# Mutating a minibinder against a bacterial DUF2249 protein

The target is a bacterial protein containing a DUF2249 domain, and the sequence used here may be just one domain of it.

Target sequence: MEKSFIEMSSDKKYKELFIDVSDYEQPEPFEKVIQLLFKMNRGEYIRMHHRKKPLPLIQFIQENGFDCIVHQGSEIPWEIIIWHKTDLEVEQYCLTQFPA

The site is mostly helical, taking in the target's Phe30, Glu31, Ile34, Phe38, Phe60, Glu63 and Asn64, along with nearby strand and loop residues.

The binder has 77 residues, with two helices joined by a proline-rich loop.

Starting binder: QLSREEAERLLRQMRMVASIGKSIKRMGEELAAAEAPPPPPPPPPPEEEEDVRLIVRALIRIVRRQRRAIARRLRSQ

The two are predicted to dock like this:
Amino acid sequence: MEKSFIEMSSDKKYKELFIDVSDYEQPEPFEKVIQLLFKMNRGEYIRMHHRKKPLPLIQFIQENGFDCIVHQGSEIPWEIIIWHKTDLEVEQYCLTQFPA
Amino acid sequence: QLSREEAERLLRQMRMVASIGKSIKRMGEELAAAEAPPPPPPPPPPEEEEDVRLIVRALIRIVRRQRRAIARRLRSQ
Repeated sequence: MEKSFIEMSSDKKYKELFIDVSDYEQPEPFEKVIQLLFKMNRGEYIRMHHRKKPLPLIQFIQENGFDCIVHQGSEIPWEIIIWHKTDLEVEQYCLTQFPA
Repeated sequence: QLSREEAERLLRQMRMVASIGKSIKRMGEELAAAEAPPPPPPPPPPEEEEDVRLIVRALIRIVRRQRRAIARRLRSQ
């Protein structure tokens, strides 16, 4: 295992899975995020844009082995960052990049 | 035949399917409480109740689909 290959993602150490569900009606925002949650590997996180604060989703995420950061923005109403609760490196990265 | 990473992802997915079952039960209990006769708590806004109902149905479909996908991968080993 070569260190240079591990660091060849230096412009992006962790993979962001971006999704914008602002224009969808339930249950589509929920379905799309869940599909990403099933696919998400260690070293990845989701950055989601949503028109409303997604309270059922936030509770679902925290119950099912994930953690999240929820931001209210000026141009986008809500941004949610989601990662595997046990992925401590991604957690530290997300908390640094997306401070509450 | 499975790489370590694939095996770990599959195990996480299996655990997630099981955990979603608990979420479906909790959401169903919340819906039942919202429809119960007196003395109920204040009813939730109708829009939020319908969203939860739609979400529960979607979760059931997702769980069924994911269970079949996992079973297919295990049979193909």

All structures and binding outcomes here are computed, and none has been measured. Every mutation is in the binder, and each variant is built on and compared with the running best. At first that is the starting design, which cannot be placed reliably on the target.

## Leucine in place of Gln13, serine in place of Ala58

Q: How does the binder fare with a mutation in each helix?

A: It ranks worse, and the start remains the running best. Position 13 becomes hydrophobic and position 58 gains a hydroxyl, but neither design docks reliably, so contacts cannot explain the result.

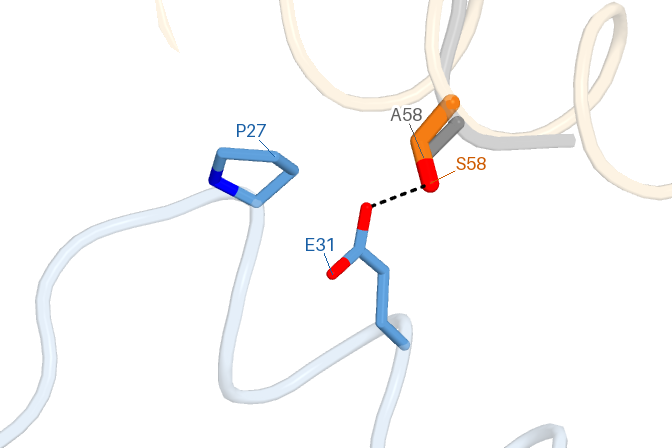
Serine in place of Ala58 near the target's Pro27 and Glu31, with the old side chain gray, the new one orange and target residues blue. Throughout, dashed lines are the polar contacts of just the one model drawn; some don't hold up in repeat predictions, and the text doesn't count them.

## Tyrosine in place of Arg26, alanine in place of Val52

Q: What comes of an aromatic ring in helix 1 and a smaller side chain in helix 2?

A: The result is a predicted loss, and both mutations are dropped. The binder's position is still uncertain, leaving no contacts to interpret.

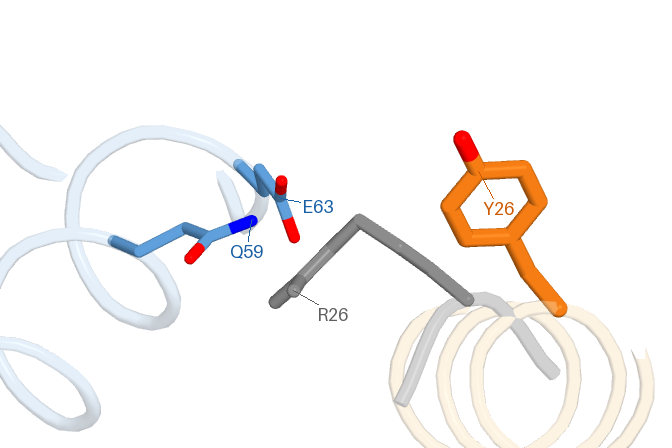
Tyrosine in place of Arg26, with the target's Gln59 and Glu63.

## Lysine in place of Arg9, leucine in place of Met16, serine in place of Ala58

Q: What do these mutations, spread over both helices, do together?

A: They give a predicted gain and become the running best. The binder now has a defined position. Lys9 hydrogen-bonds to the target's Lys39 backbone and Asn41. Leu16 rests against the target's Leu37, Phe38, Asn64 and Phe66, a largely hydrophobic patch that plausibly suits leucine. Ser58 touches the target's Pro27 and hydrogen-bonds to Glu31. No one mutation can be given the credit.

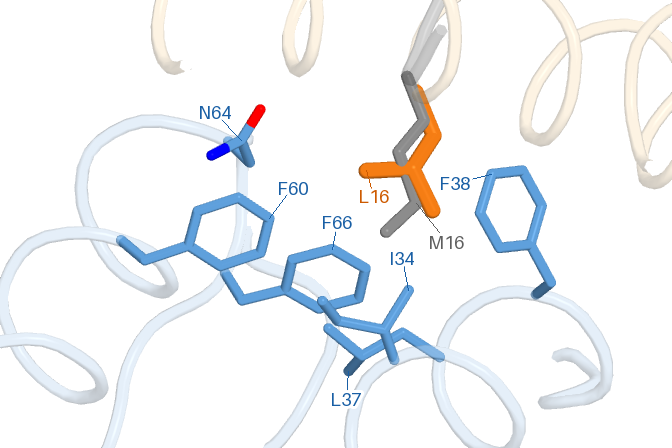
Leucine in place of Met16, with target residues including Leu37, Phe38 and Phe66.

## Tyrosine in place of Gln13

Q: How does a ring fare at this helix 1 position?

A: It is expected to reduce affinity and is not kept. Gln13 lies against the target's Phe38 and hydrogen-bonds to its backbone, whereas with tyrosine the docking becomes uncertain. Leucine here was also part of a loss, suggesting that glutamine's amide matters.

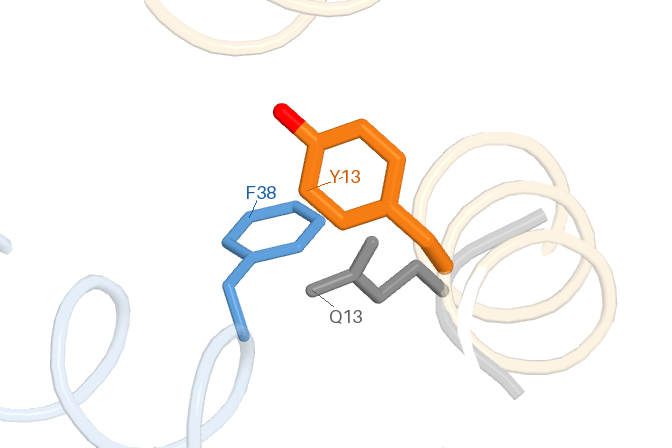
Tyrosine in place of Gln13, beside the target's Phe38.

## Threonine in place of Ile20

Q: What happens with a smaller, polar residue midway along helix 1?

A: The variant ranks worse, so Ile20 stays. Isoleucine sits against the target's Phe38 and Phe60, and its backbone hydrogen-bonds to Asn64. With threonine there is no dependable placement, probably because these rings favor a larger hydrophobic partner.

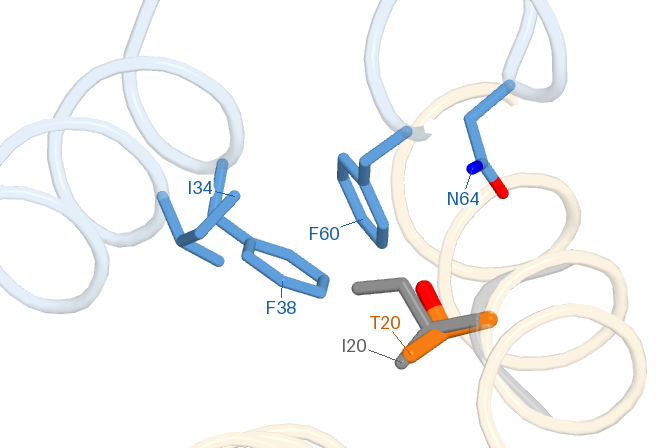
Threonine in place of Ile20, with the target's Ile34, Phe38, Phe60 and Asn64.

## Methionine in place of Arg61

Q: What follows from removing this charge in helix 2?

A: The ranking is essentially unchanged, and Arg61 stays. Its salt bridge to the target's Glu31 disappears, and methionine finds no lasting partner. The binder's Arg12 and Ile62 also lose touch with the target's His84 and Phe38, respectively. The salt bridge appears dispensable.

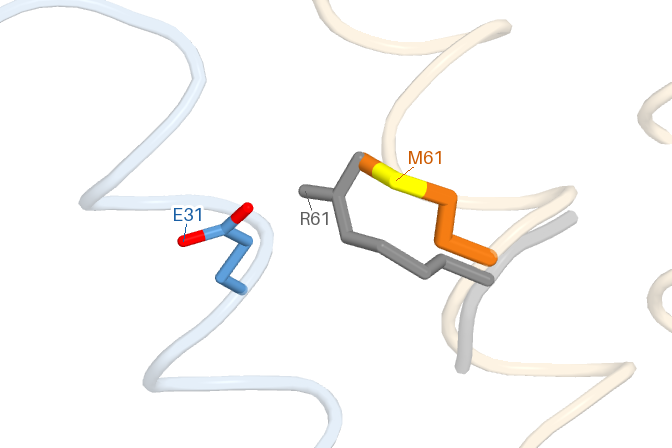
Methionine in place of Arg61, near the target's Glu31.

## Leucine in place of Pro41, isoleucine in place of Leu59

Q: How does a loop mutation combine with a change of shape in helix 2?

A: The pair ranks better and becomes the running best. Position 41 has no persistent contact before or after. Ile59 meets the target's Phe30, Ile34 and Phe60, just as leucine does, while the binder's Ile62 leaves Phe38. These contacts do not explain the gain.

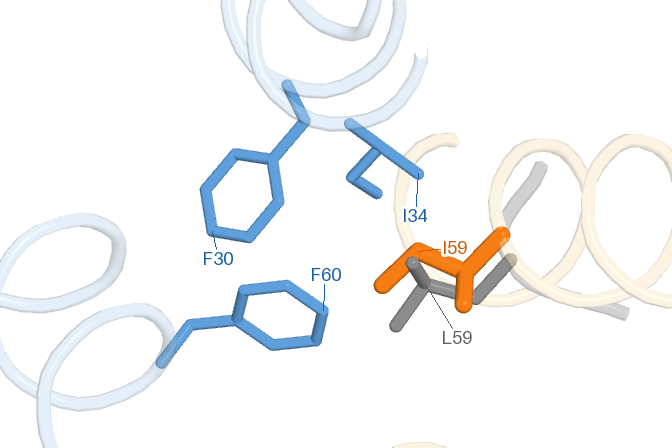
Isoleucine in place of Leu59, with the target's Phe30, Ile34 and Phe60.

## Arginine in place of Val56

Q: What does adding a positive charge here in helix 2 do?

A: Predicted binding holds about level, and the mutation is left behind. Neither side chain engages the target consistently, which may be why the change matters little.

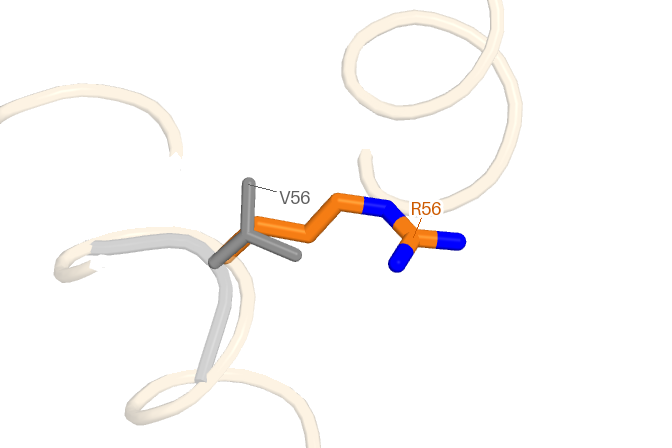
Arginine in place of Val56, with no target residue close enough to show.

## Threonine in place of Ile55, leucine in place of Ile62

Q: What if both of these helix 2 isoleucines change?

A: The variant ranks about the same and is not adopted. Ile55 touches the target's Gln26, Pro27 and Phe30. Threonine keeps Phe30 and hydrogen-bonds to Gln26, perhaps making up for its smaller hydrophobic surface. Leu62 retains isoleucine's contacts with the target's Glu31 and Ile34.

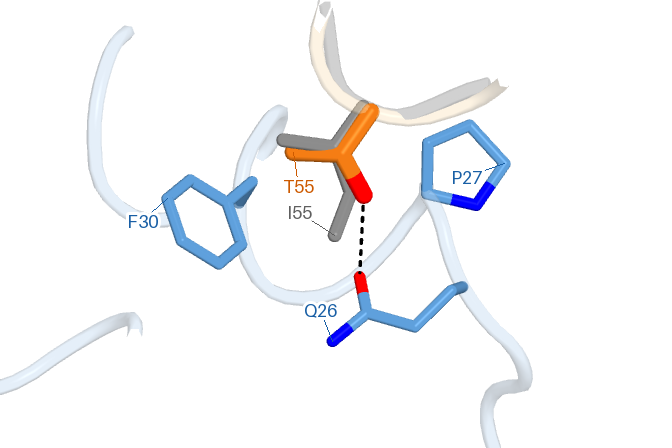
Threonine in place of Ile55, with the target's Gln26, Pro27 and Phe30.

## Threonine in place of Ser19, glutamine in place of Ile55, leucine in place of Ser58

Q: What is the effect of changing these interface residues together?

A: A large predicted loss follows, and all are discarded. In the running best, Ser19 hydrogen-bonds to the target's Asn64, Ile55 touches Gln26, Pro27 and Phe30, and Ser58 hydrogen-bonds to Glu31. The variant has no reliable docking. Crowding by Leu58 or the polarity of Gln55 could contribute, but the effects cannot be separated.

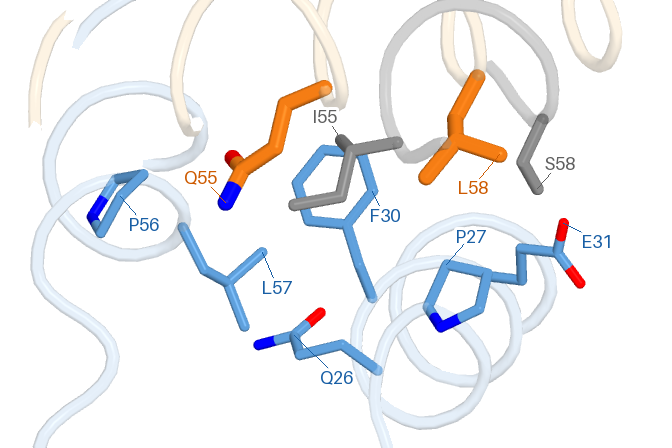
Glutamine in place of Ile55 and leucine in place of Ser58, with target residues including Pro27, Phe30 and Glu31.

## Tryptophan in place of Leu16, phenylalanine in place of Leu54

Q: How does an aromatic side chain in each helix fare?

A: The variant ranks far worse, and both leucines stay. Leu16 occupies the patch around the target's Leu37, Phe38 and Phe66, and Leu54 touches its Pro27. With the rings, the binder's placement is lost. Excess bulk at either position is a plausible cause.

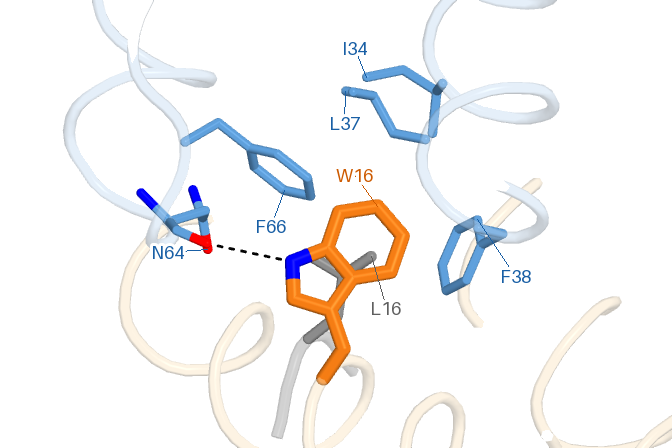
Tryptophan in place of Leu16, with target residues including Leu37, Phe38 and Phe66.

## Leucine in place of Ile59

Q: What happens when position 59 alone returns to its starting residue?

A: The reversal is expected to reduce affinity, so Ile59 stays. Both residues meet the target's Phe30, Ile34 and Phe60, and the binder's Ile62 even regains Phe38. Isoleucine's branching close to the backbone may fit this patch better, and it probably contributed to the earlier gain.

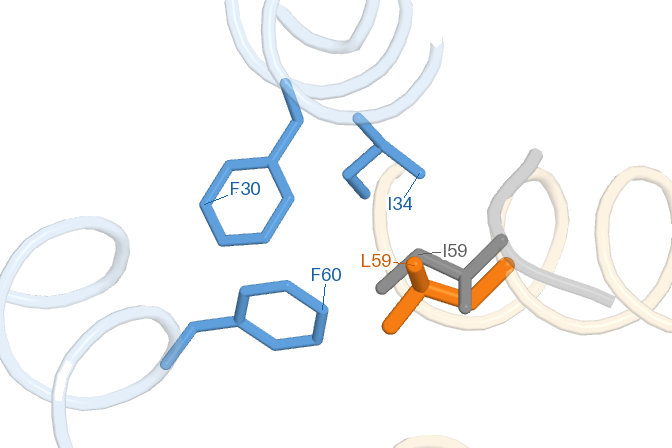
Leucine in place of Ile59, with the target's Phe30, Ile34 and Phe60.

## Threonine in place of Ser23

Q: What does an extra methyl group do here in helix 1?

A: It makes no real difference to the ranking, and Ser23 stays. Both residues touch the target's Phe60 and hydrogen-bond to Glu63 and Asn64, so the shared hydroxyl seems to do the job. Elsewhere, the binder's Ile62 picks up the target's Phe38.

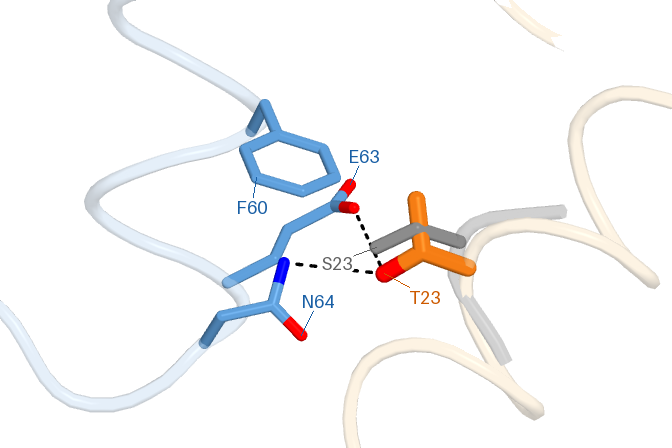
Threonine in place of Ser23, with the target's Phe60, Glu63 and Asn64.

## Arginine in place of Pro37, glycine in place of Ser58

Q: What comes of charging the loop and removing a helix 2 side chain?

A: This is a predicted gain and the new running best. Neither residue at 37 holds a contact. Gly58 gives up serine's hydrogen bond and only grazes the target's Pro27 and Glu31. The binder's Ile62 gains the target's Gln35, while Ser19 loses its close packing with Asn64. Glycine may let the helix settle differently, though the loop mutation could also be responsible.

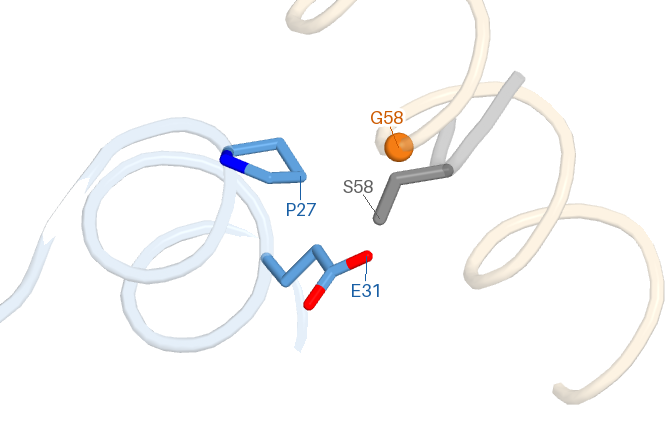
Glycine in place of Ser58, with the target's Pro27 and Glu31.

## Threonine in place of Ser23, serine in place of Gly58, leucine in place of Ile59

Q: How do these previously seen residues behave together?

A: They rank worse and are set aside. Thr23 keeps serine's contacts, and Ser58 restores the hydrogen bond to the target's Glu31, but Leu59 loses Phe30 and Ile62 loses Gln35. New links from the binder's Glu8 to the target's Arg42, and from Arg12 to His84 and Thr86, do not compensate. Leu59 is a likely contributor, given its loss when tried alone.

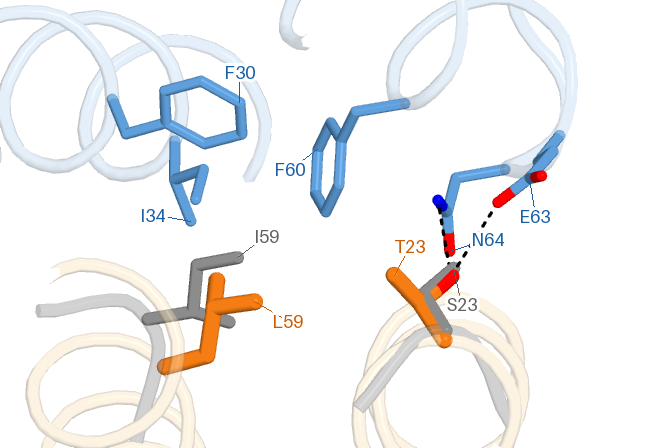
Threonine in place of Ser23 and leucine in place of Ile59, with target residues including Phe30, Phe60 and Asn64.

## Histidine in place of Ile55, leucine in place of Ile59

Q: What if these residues, a turn apart in helix 2, change together?

A: Affinity is expected to fall sharply, and neither is kept. His55 still touches the target's Phe30 but trades Gln26 for Pro56. Leu59 loses the target's Ile34, although Ile62 gains Phe38. The drop exceeds that seen with Leu59 alone on an earlier design, hinting that histidine also fits poorly.

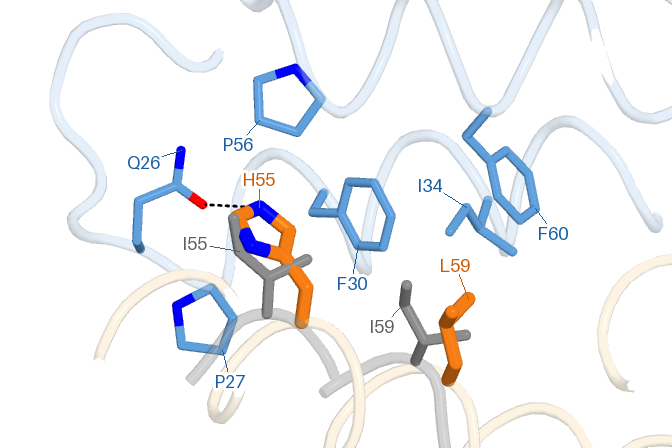
Histidine in place of Ile55 and leucine in place of Ile59, with target residues including Phe30, Ile34 and Pro56.

## Alanine in place of Arg68

Q: What does trimming this arginine late in helix 2 do?

A: Little changes in the ranking, and Arg68 remains. That is consistent with neither residue making a lasting contact with the target.

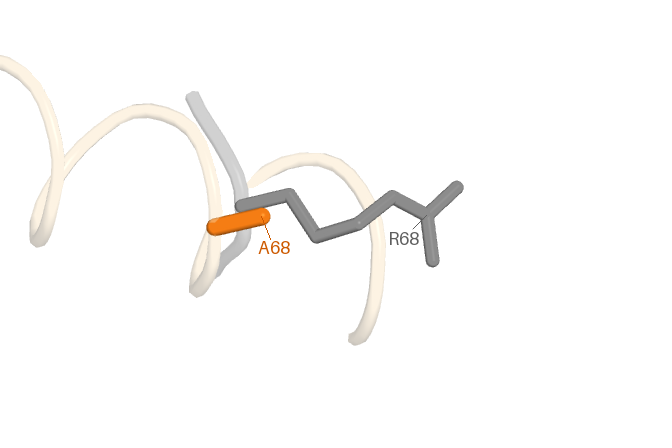
Alanine in place of Arg68, with no target residue near enough to draw.

## Threonine in place of Lys9, tryptophan in place of Glu50, serine in place of Ile62

Q: How does enlarging one side chain while shrinking two others turn out?

A: The outcome is roughly even, so the running best stands. Glu50 hydrogen-bonds to the target's Gln26 and touches Pro56. Trp50 instead spreads over Phe30, His50, Lys53, Pro54 and Pro56, and hydrogen-bonds to the Lys53 backbone. Meanwhile Thr9 loses lysine's hydrogen bonds, and Ser62 keeps only the target's Ile34. The binder's Arg12 now bonds to the target's Asn41, and the backbones of Glu49 and Asp51 bond to Gln26, which Ile55 leaves. Gains and losses may cancel.

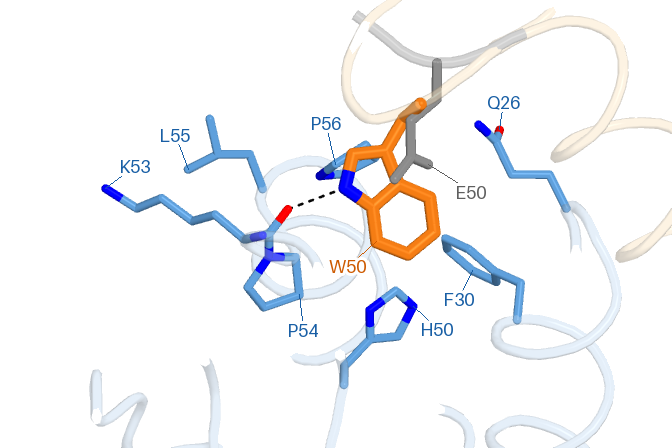
Tryptophan in place of Glu50, with target residues including Phe30, His50, Lys53 and Pro56.

## Glycine in place of Pro39

Q: What does swapping a rigid loop residue for a flexible one do?

A: It is expected to enhance affinity and is carried forward. Neither residue has a persistent target partner, so contacts do not explain the gain. A looser loop might help the helices settle.

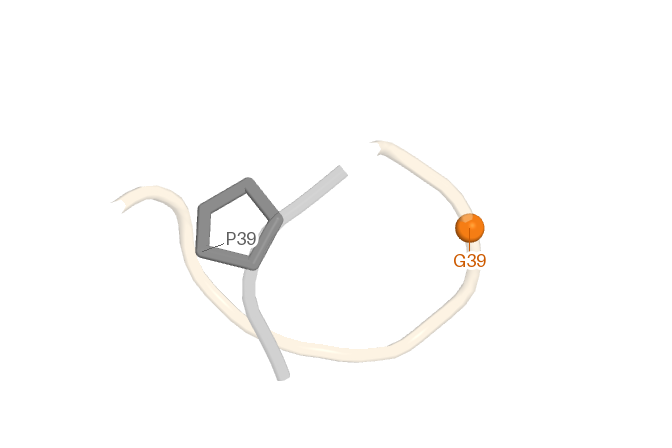
Glycine in place of Pro39, with the old binder overlaid on the new pose and no target residue close enough to show.

## The overall best design

This last variant is the overall best. It ranks far better than the start and has a confidently predicted interface. It carries Lys9, Leu16, Arg37, Gly39, Leu41, Gly58 and Ile59.

Final binder: QLSREEAEKLLRQMRLVASIGKSIKRMGEELAAAEARPGPLPPPPPEEEEDVRLIVRGIIRIVRRQRRAIARRLRSQ

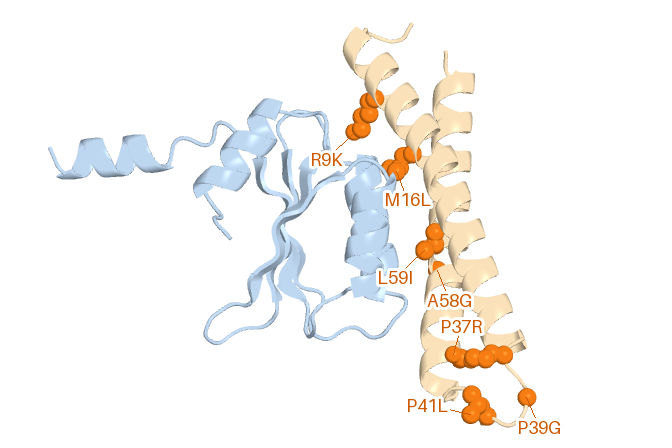
The final complex, with the target pale blue, the binder pale orange and side chains that differ from the start as orange spheres.

## What this target wants from a binder

The predictions favor medium-sized aliphatic side chains against the target's aromatic surface. The binder's Leu16, Val17 and Ile20 gather around the target's Phe38, while Ile55 and Ile59 cover its Phe30, with Ile59 also reaching Ile34 and Phe60. Isoleucine is favored over threonine at 20 and over leucine at 59.

Around this core, the models favor polar partners: Gln13 for the target's Phe38 backbone, Lys9 for its Lys39 backbone and Asn41, Ser19 for Asn64, and serine or threonine at 23 for Glu63 and Asn64. The binder's Arg26 and Arg61 form salt bridges with the target's Glu63 and Glu31, though the latter seems optional. A very small residue at 58 appears suitable, and every variant that replaces a loop proline ranks better, although only Gly39 is tested alone.

The predictions argue against tyrosine at 13, threonine at 20 and leucine at 59. Rings at 16 or 54, glutamine or histidine at 55 and leucine at 58 also call for caution, though each appears only alongside other mutations.